Recognition of a MafI family immunity protein by a minibinder

The target was a MafI family immunity protein from Actinomycetes.

Target sequence: MEPDYFMWVAAELRELASRLRGRLSDSAERLVEEYVSVNELGLALESLVDALAEAEQPVSADERATMLALANPMGLQDEVTRALAFCPLP

Starting design, a minibinder of 91 residues: MTPEEIYYAAREKISESADAEAFREKNPFSEVFIHQDSSVFRYLVKAYKELGLEGVGELIREVLDLAESEIVRKGLERILEKYGVSEEDLR

Structure prediction before any mutation:
Amino acid sequence: MEPDYFMWVAAELRELASRLRGRLSDSAERLVEEYVSVNELGLALESLVDALAEAEQPVSADERATMLALANPMGLQDEVTRALAFCPLP
Amino acid sequence: MTPEEIYYAAREKISESADAEAFREKNPFSEVFIHQDSSVFRYLVKAYKELGLEGVGELIREVLDLAESEIVRKGLERILEKYGVSEEDLR
């Protein structure tokens, strides 16, 4: 059960990072992947949303919902919400 | 100590606080993530800041010292910065 869940979250994070490619710098993409590869999924998600917030990139309602769905089980709701406050809607 | 043992020690200290129930309601923790250093660490840092639990500071330091790699350690240090916690103040 636990390995299946972590694999699902890792896959979702990698797919999300791929979808955001044009909005993430190369170094941000590498950092997210590096955290996923060491099974630090919370650090990966946090790094991803921090990079978007720093660059003030647009994030759609659907993308926000995905990010929060990943954040909630890991206790990252506040961190993700705070970062997304800097991101406009498209 | 392992991250799991550190989490349970911290949970006992939190339970001694008059504000434990409110803290747990605001900051739910899923034990599915008990083996992620950052998950335990973030929970401890929140407890340290929100409840002022001095004994939790030593547990935070233990998780930091157990970091598996430099990239993980840097991620934990960034959490400390976000919460305004100095590593020097952890006792």
């Amino acid at each position: 059960m636990e390995p299946d869940y972590f694999m699902w979250v890792a896959a979702e994070l990698r797919e999300l990072a791929s979808r955001l490619r044009g909005r993430l710098s190369d170094s941000a993409e590498r950092l997210v992947e590096e955290y996923v590869s060491v099974n630090e999924l919370g650090l990966a998600l946090e790094s991803l949303v921090d990079a978007l917030a720093e660059a003030e990139q647009p994030v759609s309602a659907d993308e926000r919902a995905t990010m929060l769905a990943l954040a909630n089980p890991m206790g990252l709701q506040d961190e993700v919400t705070r970062a997304l406050a800097f991101c406009p809607l498209p | 100590m392992t991250p799991e043992e550190i989490y349970y020690a911290a949970r006992e200290k939190i339970s001694e606080s008059a504000d434990a129930e409110a803290f747990r309601e605001k900051n739910p923790f899923s034990e599915v993530f008990i083996h992620q250093d950052s998950s335990v660490f973030r929970y401890l840092v929140k407890a340290y800041k929100e409840l002022g639990l001095e004994g939790v500071g030593e547990l935070i330091r233990e998780v930091l010292d157990l970091a598996e790699s430099e990239i993980v350690r840097k991620g934990l240090e960034r959490i400390l910065e976000k919460y305004g916690v100095s590593e020097e103040d952890l006792r």

All structures and outcomes here were computed rather than measured, and real binding may differ.

In the starting design, a binder loop placed F33 against target Y5, F6, P73 and M74, while Q36 hydrogen-bonded to the target backbone. Binder D37 and S38, in helix 3, met target E40, and binder I71, in helix 5, lay against target L31, E34 and Y35. Binder R42, K46, R78, K82 and Y83 faced an acidic surface formed by target E46, D50 and E79. Mutations were made in the best binder so far, called the working design.

1. The first design combined F33I and Q36M. F33 had occupied the patch around target F6, and Q36 had bonded to the backbone of target L41 and G42. According to the structural model, the pair greatly decreased binding and was dropped. No reliable pose emerged. Losing either the aromatic ring or the hydrogen-bonding amide could have been responsible.

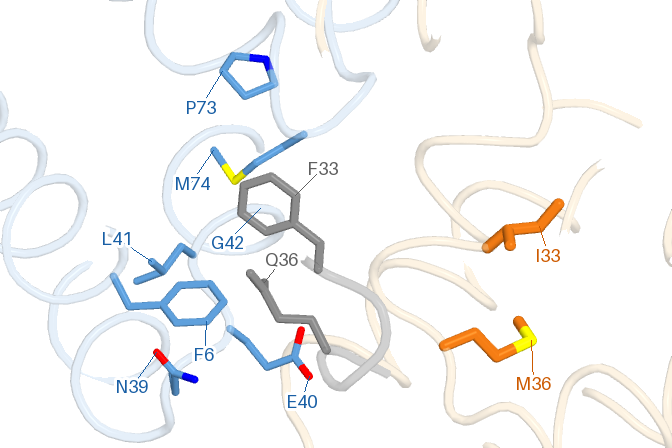
F33I and Q36M overlaid on the earlier pose near target F6, L41, G42 and M74, with old side chains gray, new ones orange and target residues blue. Here and below, any dashes link polar atoms that lie close in one sampled model; some don't hold up in repeat predictions, and the text doesn't count them.

2. S39V replaced a helix 3 serine that had no consistent target contact. Predicted binding improved, and this became the working design. The valine grazed target M74, while binder F29 gained packing on that methionine and binder S30 gained packing and a backbone hydrogen bond with target P73. A small nonpolar group may have helped the neighboring loop settle.

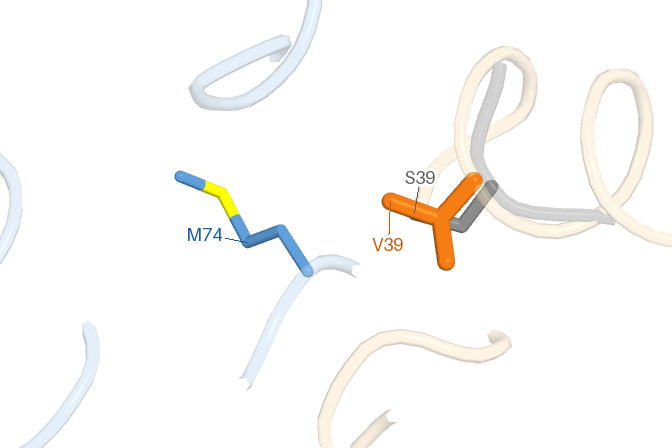
S39V beside target M74.

3. F33D and K46E introduced acids where F33 had covered the nonpolar patch and K46 had engaged target G75 and E79. The pair amounted to a predicted setback and was discarded. D33 only brushed target Y5 and F6, E46 found no steady partner, and the binder's new F29 and S30 contacts disappeared. Charge on a nonpolar surface and repulsion from target E79 were both plausible costs.

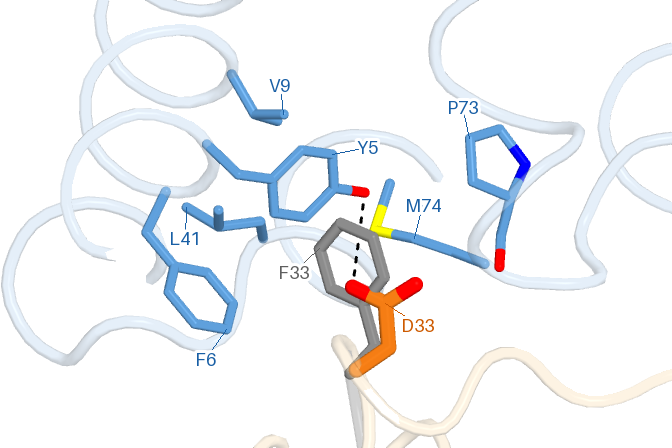
F33D among target Y5, F6, P73 and M74.

4. S30P altered the loop serine that touched target P73 and bonded to its backbone. With this mutation, engagement was expected to be roughly preserved, and the working design stayed as it was. Proline, which lacks a backbone NH, gave up that bond and rested on target M74 instead. This packing may have offset the losses, which included binder F29 against target M74 and binder K46 against target G75.

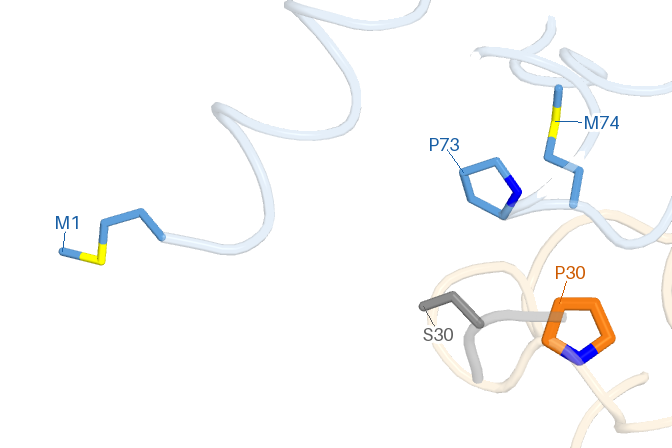
S30P near target M1, P73 and M74.

5. S38Y enlarged a serine that had hydrogen-bonded to target E40 through both backbone and side chain and touched target L43. Placed in the working design, it shifted predicted binding unfavorably and was not kept. The tyrosine reached target G42, L43 and L76 but lost the E40 bonds, and binder Q36 lost its hold on target E40 and L41. The added bulk apparently could not repay the disrupted polar contacts.

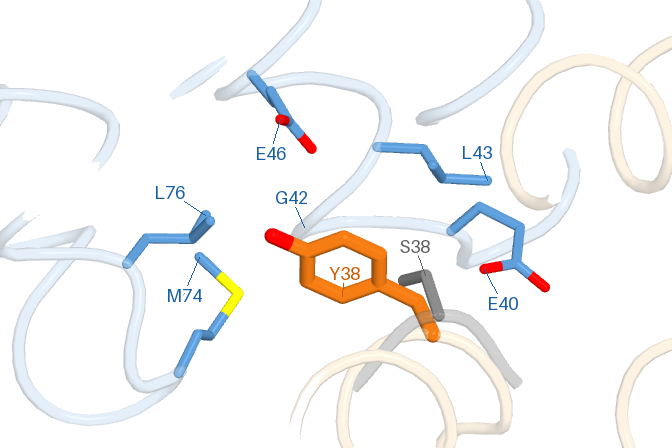
S38Y with target E40, G42, L43 and L76.

6. P3V changed a helix 1 residue without steady target contact, and V32L a loop residue lying on target Y5. The model indicated increased binding, and both were carried forward. V3 remained uninvolved, L32 still lay on target Y5, and binder F29 left target M74. Leucine's longer reach may have suited the ring, but the contacts did not explain the gain.

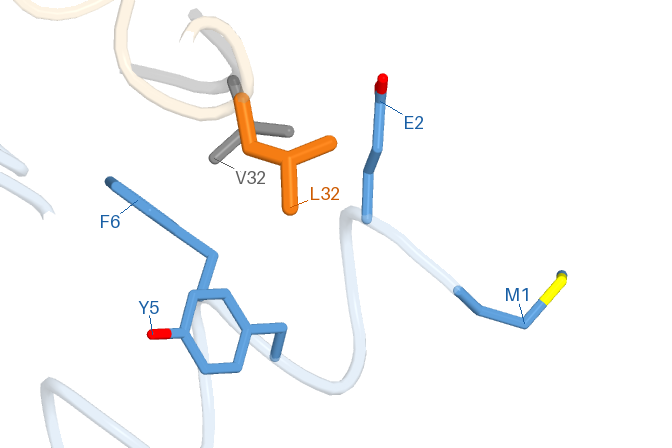
V32L beside target M1, E2, Y5 and F6.

7. F33Y, D37A and S69L came together. F33 had sat in the nonpolar patch, D37 had made a backbone bond to target E40 despite their like charges, and S69 had lacked a steady partner. Computed binding improved, and all three entered the working design. Y33 kept the packing and added a hydrogen bond to target Y5, A37 kept the backbone bond without the repulsion, and L69 met target V38. Each change was chemically favorable, but their contributions could not be separated.

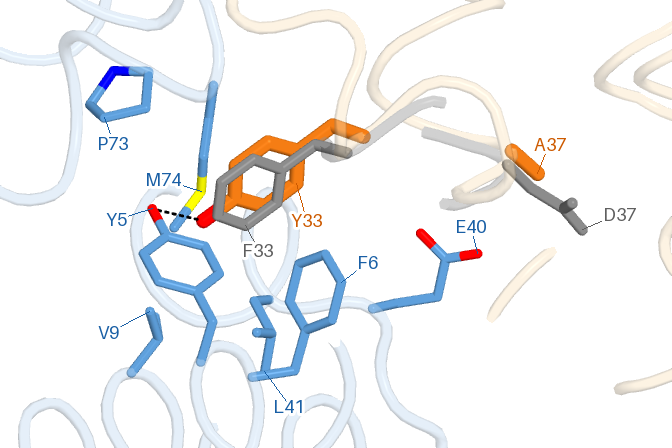
F33Y and D37A with target Y5, F6, E40, P73 and M74.

8. R42N replaced a helix 3 arginine that by now bridged target E46 and E79 and lay against target L76. The prediction was a severe setback, so arginine stayed. The binder could no longer be placed with confidence. A short, neutral asparagine presumably could neither span the two carboxylates nor balance their charge.

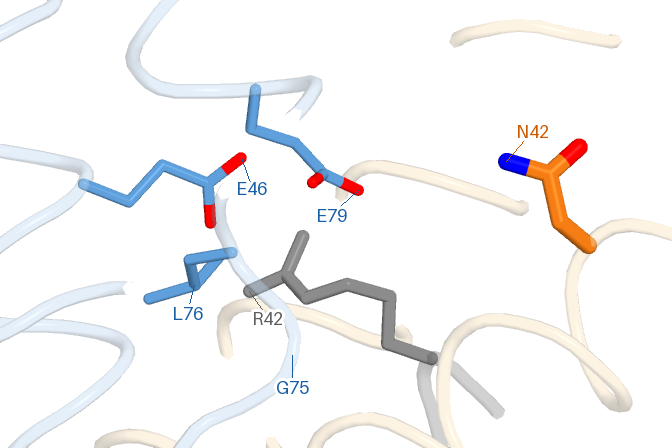
R42N overlaid on the earlier pose near target E46, L76 and E79.

9. Y33K was paired with I71Y. Y33 had covered the nonpolar patch and bonded to target Y5, while I71 had rested on target L31, E34 and Y35. With both mutations, engagement was expected to be badly impaired, and neither was kept. K33 retained target P73 and M74 but lost Y5 and F6, Y71 exchanged target L31 for V38, and binder S30 released target P73. Uncovering the target's aromatic rings was a likely cost, though bulk at position 71 may have contributed.

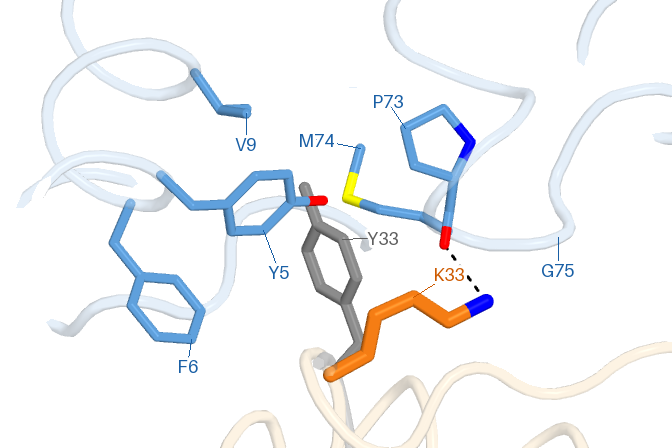
Y33K among target Y5, F6, P73 and M74.

10. This design carried S30P, E54R and I71V. S30 had engaged target P73, E54 had no regular contact, and I71 had touched target L31, E34 and Y35. Together they left predicted binding about where it was and were not adopted. P30 again met target M74, R54 found no partner, and V71 lost only target L31, while binder Y33 gained target L41. A smaller branched residue seemed tolerable at position 71.

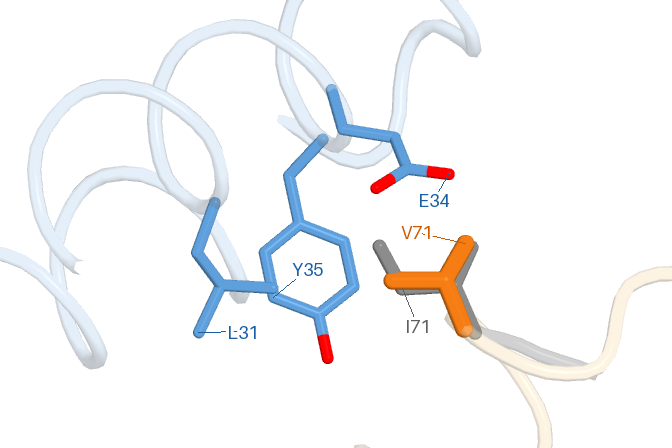
I71V beside target L31, E34 and Y35.

11. P28M, Y33L and L69K all fell in binder loops. P28 had skimmed target N72, G75 and Q77, Y33 had filled the nonpolar patch, and L69 had touched target V38. In the model, binding was essentially unaffected, and the working design stood. M28 made a backbone bond to target Q77, L33 packed against target Y5, F6 and P73, and K69 still touched target V38. Leucine seemed able to supply much of the ring's packing, although gains elsewhere could have masked a cost.

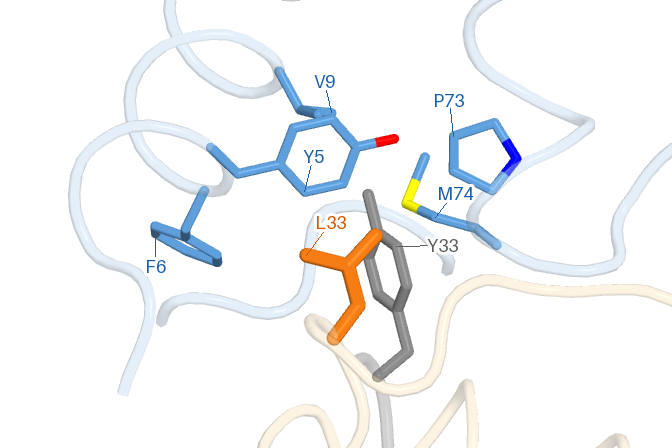
Y33L with target Y5, F6, P73 and M74.

12. R42K, V72K and K82N were combined. R42 had formed salt bridges with target E46 and E79, V72 had leaned on target E40, and K82 had bridged target E46 and D50. Computed binding weakened sharply, and the design was set aside. No dependable pose remained. Lysine may not have reproduced arginine's broad hydrogen bonding, but neutralizing position 82 or charging position 72 could equally have been responsible.

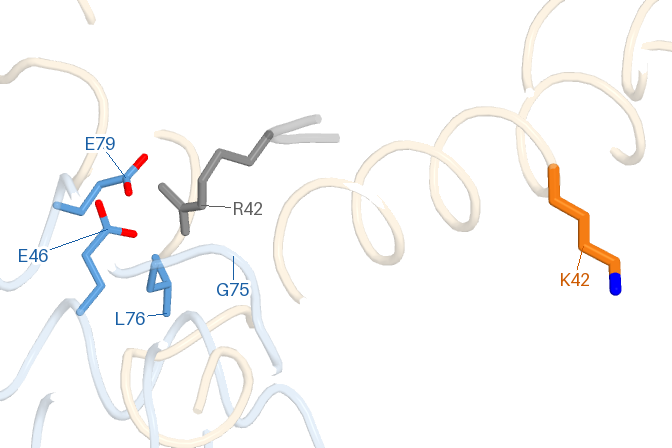
R42K overlaid on the earlier pose beside target E46, L76 and E79.

13. Y83K replaced the helix 5 tyrosine that hydrogen-bonded to target E79. It proved a major setback in the prediction and was rejected. The lysine made no lasting contact, the pose shifted, and binder S30 and Q36 lost their bonds to target P73 and N39, respectively. Tyrosine probably helped position the binder in a way that positive charge alone could not.

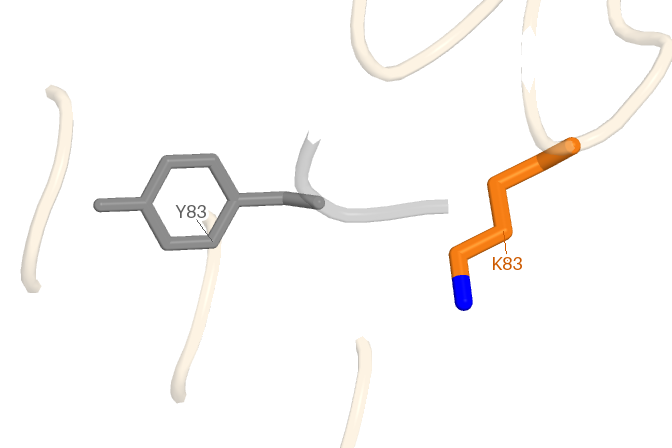
Y83K, with the earlier binder overlaid on the new pose and no target residue drawn.

14. S30A removed the hydroxyl from the serine that packed and bonded against target P73. With alanine there, engagement was expected to be greatly impaired, so serine was retained. A30 had no stable contact, and binder Q36 lost its bond to target N39. Since proline had been tolerated, the hydroxyl itself was not essential. Serine and proline may each have supported a useful loop shape that alanine did not.

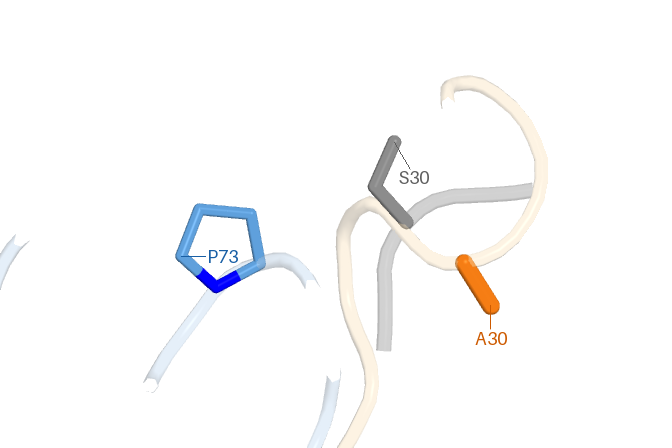
S30A beside target P73.

15. H35Y was combined with Y83K. H35 had lightly touched target E2, and Y83 had bonded to target E79. The pair shifted modelled binding very unfavorably and was discarded. No trustworthy pose was found. Y83K had been damaging alone and could have accounted for this; H35Y did not rescue it, and its own effect remained unknown.

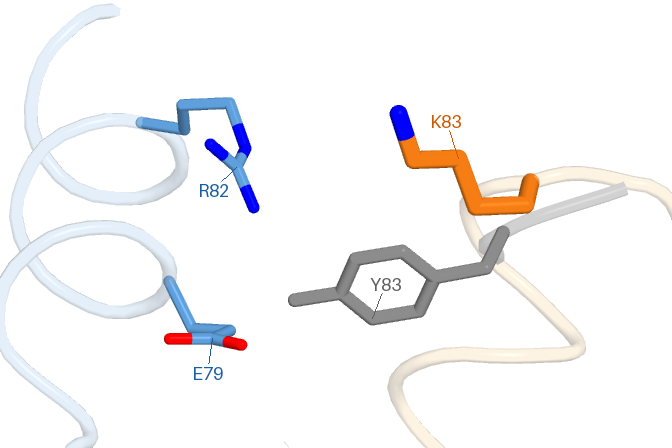
Y83K overlaid on the earlier pose near target E79 and R82.

16. R78T changed a helix 5 arginine that had formed a salt bridge with target D50 at the start but now only grazed it. According to the model, binding decreased steeply, and arginine was kept. The complex had no well-defined pose. So slight a contact did not explain the loss, though longer-range attraction to the acidic surface or threonine's poor fit in helices might have.

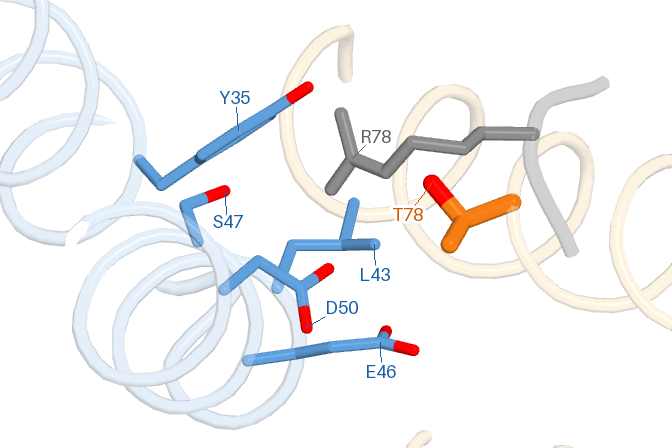
R78T overlaid on the earlier pose near target Y35, E46 and D50.

17. K46Y, R78V and K82V replaced basic residues. K46 had paired with target E79, R78 had skimmed target D50, and K82 had bridged target E46 and D50. Predicted binding was far weaker than in the working design, which was retained. The binder's placement became uncertain. Loss of charge complementarity was the likely cause, although no single mutation could be blamed.

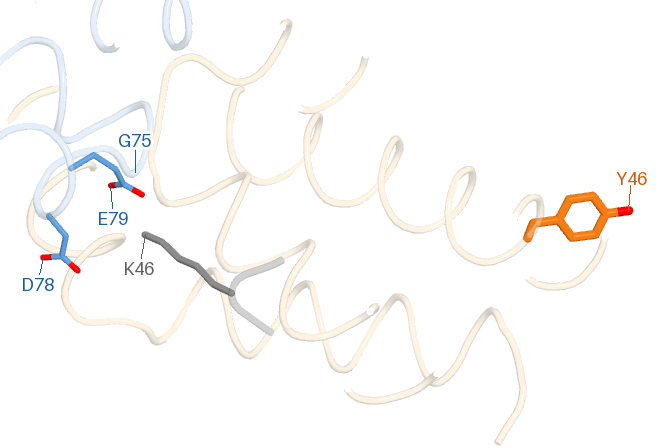
K46Y overlaid on the earlier pose beside target G75, D78 and E79.

The best overall was design 7, which carried P3V, V32L, F33Y, D37A, S39V and S69L. It was predicted to bind far better than the starting design, with a confidently modelled interface.

Final sequence: MTVEEIYYAAREKISESADAEAFREKNPFSELYIHQASVVFRYLVKAYKELGLEGVGELIREVLDLAELEIVRKGLERILEKYGVSEEDLR

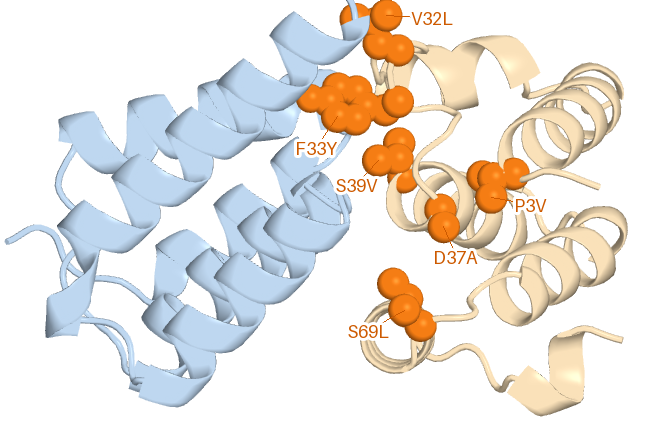
The whole final complex, with the target pale blue, the binder pale orange and side chains that differ from the start as orange spheres.

Against this target, the predictions favored long basic side chains facing the acids E46, D50 and E79. Single mutations supported arginine at binder positions 42 and 78, whereas the evidence for lysine at 46 and 82 came only from combinations. Position 83 called for tyrosine rather than another positive charge.

The patch of target Y5, F6, P73 and M74 favored nonpolar cover from binder L32, V39 and an aromatic residue at 33, where leucine was also tolerated in combination. Around target E40, the favored binder had a small hydrogen-bonding serine at 38, with glutamine at 36 and an uncharged residue at 37, though those two were never varied alone. Serine or proline suited binder position 30, and isoleucine or valine appeared to suit 71.

The predictions argued against removing the binder's basic residues at the acidic surface, and against alanine at 30, a bulky ring at 38, lysine at 83 and, less certainly, either charge at 33.